# Tuning a nanobody against a LexA DNA binding domain protein

The target was a LexA DNA binding domain-containing protein from Alicyclobacillus: MANTLMYEAVAAKLRELYDTHQRPIGPTEIGLALGFDYQQASSRTSPMLKRLVAEGSAKRTPNGKYVPVQESEVTS

The starting binder was a 124-residue nanobody: QVQLVESGGGLVQAGDSLRLACAASGITGDLNSMGWFRQAPGKEREYIARILTKTGTAYYADSVKGRYTISRDNAKNTAYLQMNSLKPEDTANYYCAAKVITLIGGNYIRSTYWGQGTQVTVSS

In silico complex, binder last:
């Protein structure tokens, strides 16, 4: 099963929640916003968040929350 | 500041191999990835390959799958593109790109830096 839609959904929701709340967002909060129940919210989203960090689309805070990385429109 | 210097381009015959290098210097942030693009005359710039610095994971465009290999030397901030089984349609100007993440005004910003390009010409 392709995880591309889940990856994109997690990325978009992180950006949305961050824009709304202006604070780092945890995996449970993202999962609940995507419609997962409380028991599965973190386990369903954390692998995608780890991929986002590896790809440079998010940063992980020391307490396990996430901040999106913004693209610059200015290049050298 | 950030400078990307490409090397290794040239004129080769179909079926030959060629290895491009891109040396990055002046990086003051978190170097997230390095990659290669190409542009043939009259065409849009085409993504070829990229490599993530933290994991070493490589990605390739379908057009070069199985023929090209991207690698890196993290100690030198240098990415390499090994191009095998070259075809005349691989003729293009090849550009290195680097994505760097910096903290600006409390936000993480990813910026893309480009090299000047190196020409690869494949004759039949």
């Amino acid at each position: 099963m392709a995880n591309t839609l889940m990856y994109e959904a997690v990325a978009a929701k992180l950006r949305e929640l961050y824009d709304t709340h202006q604070r780092p967002i945890g995996p449970t909060e993202i999962g609940l916003a995507l419609g997962f129940d409380y028991q599965q919210a973190s386990s369903r989203t954390s692998p995608m968040l780890k991929r986002l960090v590896a790809e440079g689309s998010a940063k992980r805070t020391p307490n396990g929350k996430y901040v999106p990385v913004q693209e610059s429109e200015v290049t050298s | 500041q950030v400078q990307l210097v490409e090397s290794g381009g040239g004129l080769v015959q179909a079926g030959d191999s060629l290895r491009l290098a891109c040396a990055a210097s002046g990086i003051t942030g978190d170097l997230n990835s390095m990659g290669w693009f190409r542009q043939a005359p009259g065409k849009e710039r085409e993504y070829i390959a990229r490599i993530l610095t933290k994991t070493g994971t490589a990605y390739y465009a379908d057009s070069v799958k199985g023929r090209y290999t991207i690698s890196r030397d993290n100690a030198k901030n240098t990415a390499y593109l090994q191009m095998n089984s070259l075809k005349p349609e691989d003729t293009a100007n090849y550009y290195c790109a680097a994505k760097v993440i910096t903290l600006i005004g409390g936000n993480y910003i990813r910026s893309t830096y480009w090299g000047q390009g190196t020409q690869v010409t494949v004759s039949s």

The site ran from a target helix bearing R51, A54 and E55, through G56 and the strand residues K59 and V67, to a loop extending from V69 to S76. The binder's CDR2 faced the helix, while CDR3 lay along the strands and loop. Numbering is sequential along each chain and follows no antibody scheme.

All structures and changes in binding described here came from computer prediction, and none was measured in the lab. Each candidate was made by mutating the best binder so far, the incumbent, and was then compared with it.

## The edges of the interface

The first candidate combined S111->G and Y113->D in CDR3. S111 had only grazed target S72, while Y113 had rested against target S76. The ranking stayed about level, and the starting design remained the incumbent. G111 still grazed S72, and D113 made no lasting contact. Binder N32 gained a hydrogen bond to the backbone of target A54, and binder Y59 packed against target E55. The contact with S76 may have mattered little, or these gains may have offset its loss.

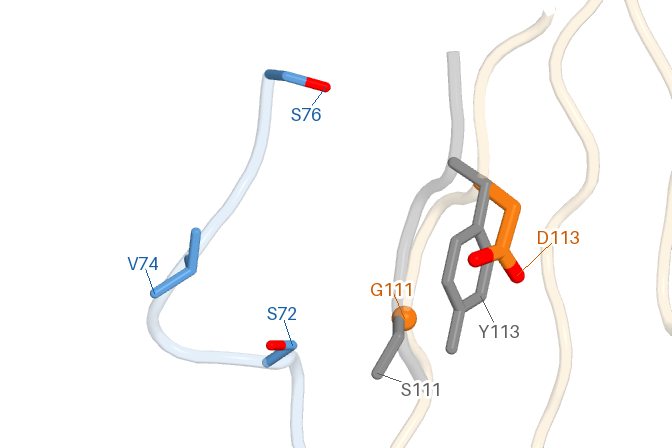
S111->G and Y113->D near target S72, V74 and S76, with old side chains in gray, new ones in orange and target residues in blue. Here and below, any dashes link polar atoms that lie close in one sampled model; the discussion ignores those that don't recur across predictions.

Next came N32->R in CDR1 with S111->M. N32 had brushed target A54, E55 and G56, and S111 had skimmed target S72. This candidate ranked far lower, and no reliable binding pose emerged. Both replacements were much longer and may have crowded the interface, though their effects could not be separated.

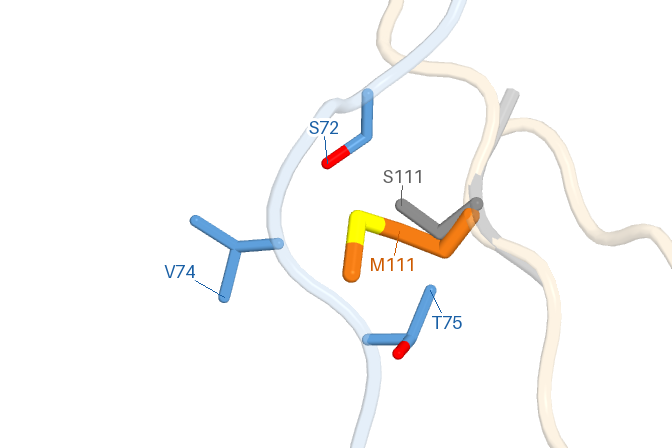
S111->M, overlaid on the incumbent's pose, near target S72, V74 and T75.

T28->S in CDR1 was paired with T55->D in CDR2. T28 had no regular partner, and T55 had touched target A54 only lightly. Computed binding went up, and this became the incumbent. S28 stayed clear of the target, but D55 formed a salt bridge with target R51. Binder N32 also hydrogen-bonded to the backbone of target A54, binder L52 settled against that alanine, and binder K54 met target V53. The new charge pair was a plausible cause, although neither mutation was tried alone.

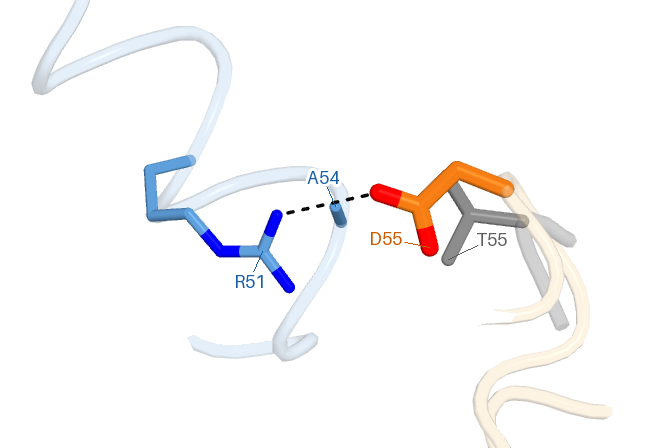
T55->D beside target R51 and A54.

## CDR3 and the neighboring loops

Another candidate carried T57->Y in CDR2 and I101->S in CDR3. T57 had just reached target R51, whereas I101 had packed against target G56, K59 and V69. It ranked much worse, with no convincing placement on the target. Serine probably could not cover the surface that isoleucine had buried, but the bulky tyrosine may also have interfered.

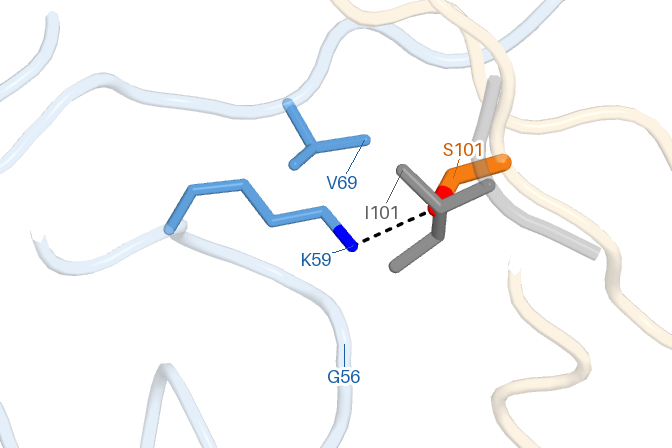
I101->S facing target G56, K59 and V69.

S33->E and V100->I altered CDR1 and CDR3 residues that had no consistent contact with the target. The modelled interaction got stronger, and both mutations were carried forward. Neither new side chain engaged the target. Binder D55 even lost its salt bridge with target R51, and hydrogen bonds from binder Y59 to target R51 and from binder R110 to the target G56 backbone disappeared. The contacts did not explain the gain, which might have come from a change in how the loops were supported.

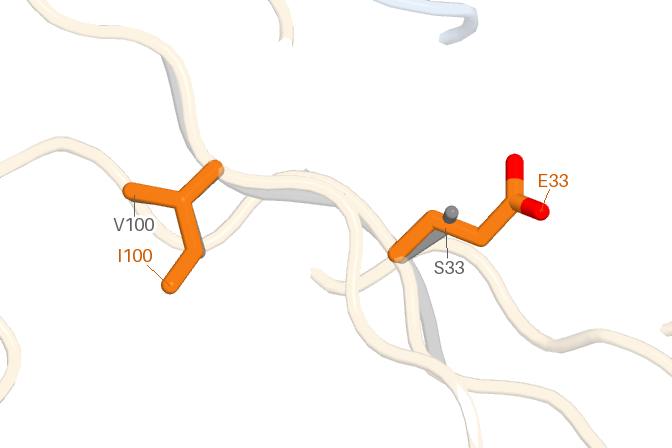
S33->E and V100->I, with no target residue close enough to be drawn.

I101->L and R110->K were conservative swaps in CDR3. In the incumbent, I101 lay against target G56 and V69. R110 packed and formed a salt bridge with target E71, hydrogen-bonded to the backbone of target E55, and paired its own backbone with that of target Q70 and S72. The candidate ranked lower. L101 kept the same partners, and K110 kept the polar contacts while adding a hydrogen bond to G56, but its packing shifted from E71 to G56. Binder Y59 stopped packing on E55, and the backbone of binder W114 bonded to target S76. Arginine's flat tip or isoleucine's branching may simply have fitted more closely.

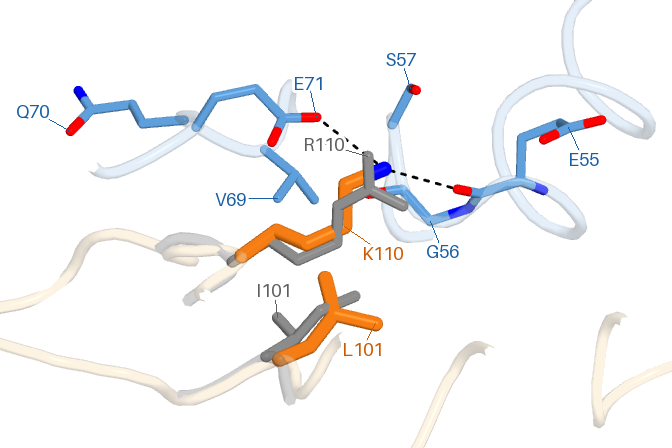
R110->K and I101->L among target E55, G56, V69, Q70 and E71.

N107->K placed a positive charge in CDR3, where asparagine had made glancing contact with target Y18 and Q70. Computed binding was essentially unchanged, so the incumbent stayed. K107 merely grazed Q70, suggesting that this position was peripheral and offered the charge no partner.

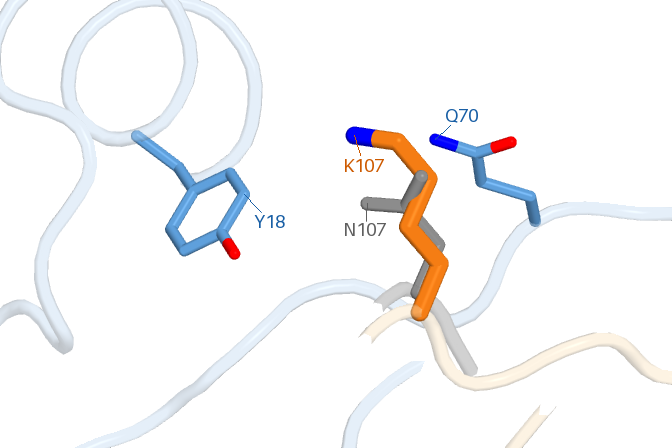
N107->K near target Y18 and Q70.

## CDR2 against the target helix

L52->A shortened the CDR2 leucine that had packed against target A54 and E55. The modelled interaction got much weaker. A52 no longer held any contact, and its neighbors let go too: binder R50 lost its salt bridge with target E55, binder N32 its bond to target A54, and binder K54 its packing on target V53. New hydrogen bonds from binder R110 to target G56 and S57 did not compensate. Leucine appeared to seat the surrounding residues against the helix, besides burying surface itself.

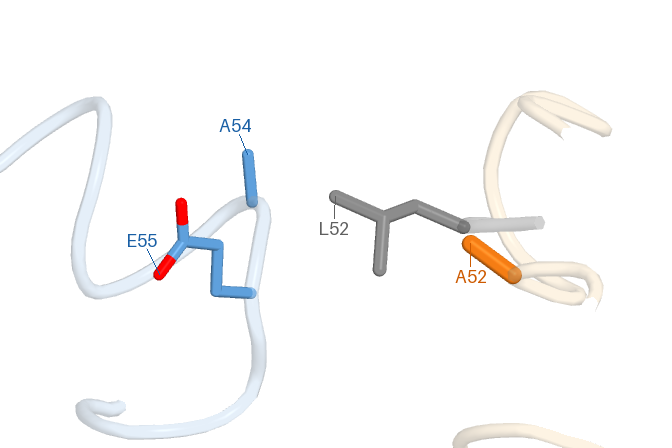
L52->A opposite target A54 and E55.

L52->S was then combined with Y108->L in CDR3. L52 had covered target A54 and E55. Y108 had lain across target K59, V67 and V69, with a backbone hydrogen bond to target Q70. The pair ranked far worse and yielded no dependable pose. Serine presumably left a gap like the one alanine had left, so the result said little about leucine at 108.

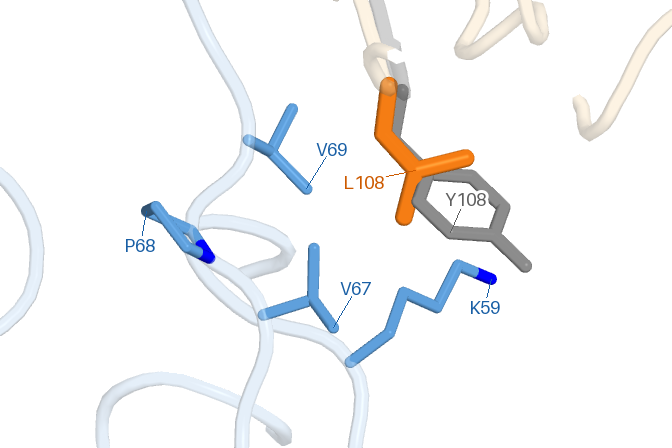
Y108->L beside target K59, V67, P68 and V69.

With L52->R, a long, positive side chain replaced the leucine on target A54 and E55. Computed binding went down sharply. R52 packed on E55 without forming a salt bridge to it, and no longer packed on A54. Binder R50, N32 and K54 lost the same contacts as with alanine, while binder N107 and R110 gained some elsewhere. An opposite charge nearby apparently could not make up for a poor fit.

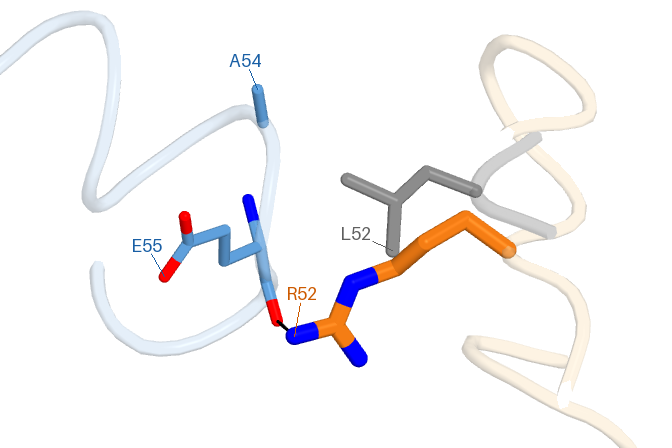
L52->R next to target A54 and E55.

L52->Y added a ring at the contact with target A54 and E55, while Y108->G removed the ring from target K59, V67 and V69. The candidate ranked much lower. Y52 packed only on E55, and G108 retained just its backbone bond to target Q70. Binder R50 and Y59 both lost their hold on E55, although binder L103 reached target K59 and binder G106 and N107 bonded to target Y18. Either mutation could have unsettled the interface.

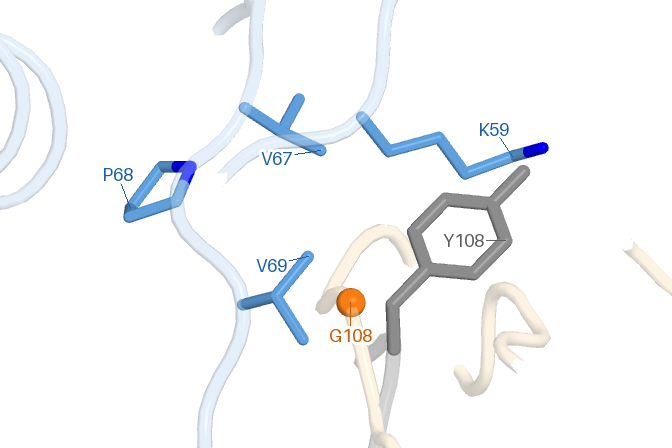
Y108->G facing target K59, V67, P68 and V69.

K54->D reversed the charge of a CDR2 residue that had leaned on target V53 and A54. It ranked higher and took over as the incumbent. D54 packed only on A54, but the salt bridge between neighboring binder D55 and target R51 returned. The lysine may have repelled R51 or competed for D55, so that a more acidic loop suited this part of the helix better.

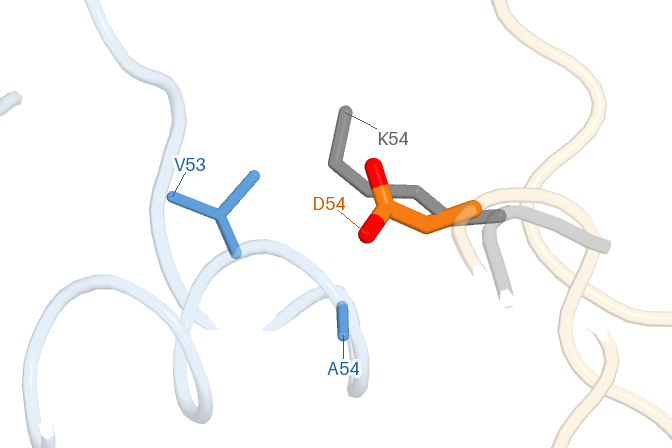
K54->D beside target V53 and A54.

L52->V and Y108->A trimmed the side chains resting on target A54 and E55 and on target K59, V67 and V69, respectively. The result was a steep drop in computed binding. V52 reached A54 but not E55, and A108 lost V67 while keeping its other contacts. Binder D55 parted from target R51, and binder I109 from target Q70. Both smaller residues probably left space unfilled, though their shares of the loss were unknown.

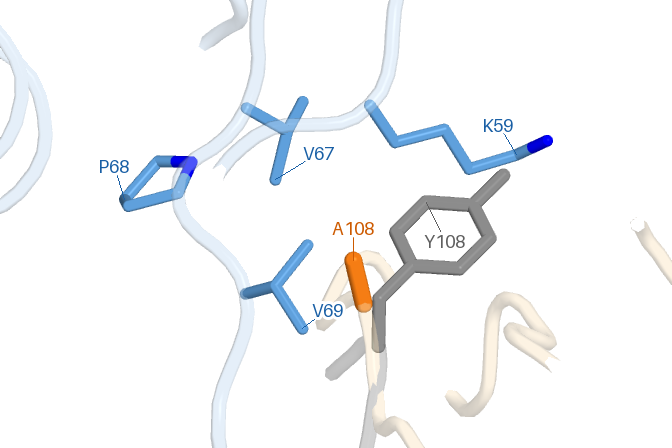
Y108->A near target K59, V67, P68 and V69.

R50->E and Y59->L changed binder residues that had both engaged target E55, the arginine through a salt bridge and the tyrosine through a hydrogen bond. This candidate ranked far worse, and the prediction did not settle on a pose. Glutamate would be expected to repel E55, and leucine had no hydroxyl to offer it.

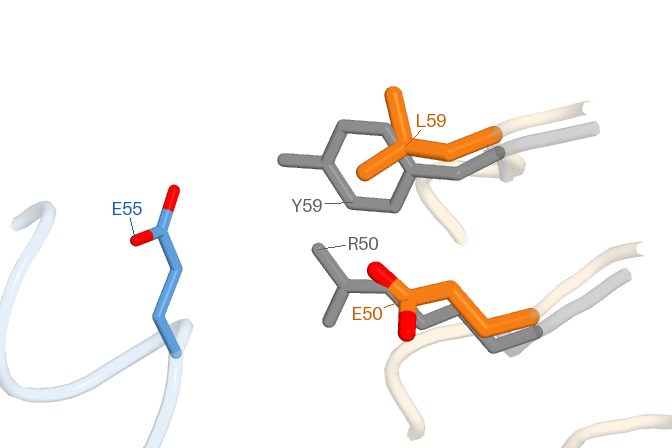
R50->E and Y59->L around target E55.

L52->F set a larger, still nonpolar side chain where leucine had met target A54 and E55. The modelled interaction got weaker, though the drop was less severe than for alanine or arginine. F52 packed on E55 alone, and the salt bridges from binder R50 to target E55 and from binder D55 to target R51 were lost. Hydrophobic character seemed to help, but leucine's shape apparently mattered as well.

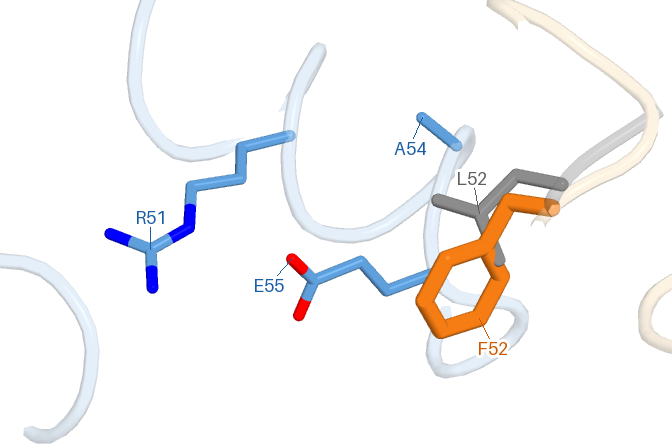
L52->F near target R51, A54 and E55.

## Around the target strands

N32->K accompanied another use of Y108->L. N32 had hydrogen-bonded to the backbone of target A54, and Y108 had spanned target K59, V67 and V69. The candidate fell far below the incumbent, with its placement uncertain. Lysine may have been too long for a spot where arginine had also featured in a large loss, or leucine may have covered the strands poorly. Neither was tested alone.

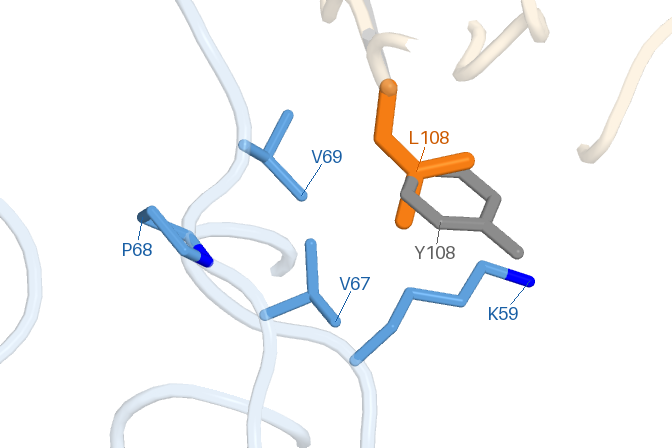
Y108->L alongside target K59, V67, P68 and V69.

Y59->S and I101->K replaced the binder tyrosine bonded to target E55 and the isoleucine nestled against target G56, K59 and V69. Computed binding went down a long way, and no trustworthy complex was predicted. Serine was probably too short to reach E55, while lysine would have brought a positive charge onto a largely nonpolar patch beside target K59.

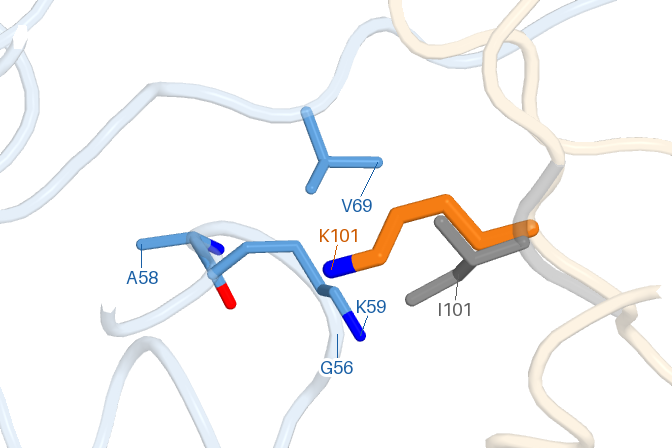
I101->K, overlaid on the incumbent's pose, near target G56, A58, K59 and V69.

D30->G in CDR1 was tried with Y108->R. D30 had formed a salt bridge with target K59, and Y108 had packed on that lysine and on target V67 and V69. The pair ranked much lower and gave no credible pose. Together the mutations removed the lysine's acidic partner and put a like charge beside it, a likely source of repulsion.

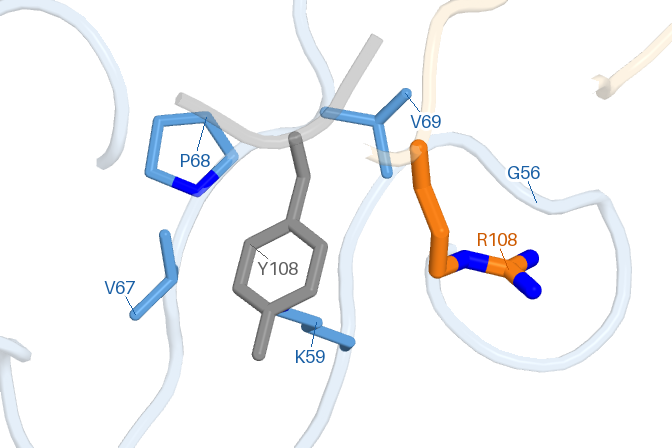
Y108->R near target G56, K59, V67 and V69.

## What the predictions favor at this site

The best design carried T28->S, S33->E, K54->D, T55->D and V100->I. It ranked far higher than the starting nanobody, and its interface was predicted with confidence.

Its sequence was: QVQLVESGGGLVQAGDSLRLACAASGISGDLNEMGWFRQAPGKEREYIARILTDDGTAYYADSVKGRYTISRDNAKNTAYLQMNSLKPEDTANYYCAAKIITLIGGNYIRSTYWGQGTQVTVSS

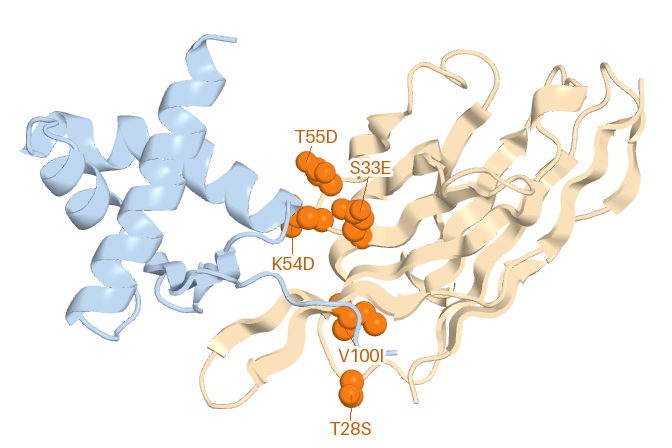
The final complex, with the target in pale blue, the binder in pale orange and side chains that differ from the start as orange spheres.

At the target helix, the predictions favored leucine at binder position 52, covering target A54 and E55. Smaller, aromatic and charged replacements all ranked lower, with alanine, phenylalanine and arginine each tested alone. Target E55 was best served by a positive charge at binder 50 and a long hydrogen bond donor at binder 59, while a compact asparagine at binder 32 met the target A54 backbone. Near target R51, aspartates at binder 54 and 55 were favored.

Along the strands and loop, the favored binder had isoleucine at 101 and tyrosine at 108 around target K59 and V69, with aspartate at 30 balancing the lysine. Binder I109 packed on target Q70 and S72, the backbones of binder 108 and 110 paired with that loop, and binder R110 met target E71. Evidence for these side chains, and for those at 32, 50 and 59, came only from paired mutations or modelled contacts.

Binder positions 107, 111 and 113 tolerated some change without a predicted benefit. The predictions argued against shrinking the central packing residues, lengthening position 32, placing positive charge near target R51 or K59, and turning an acid toward target E55.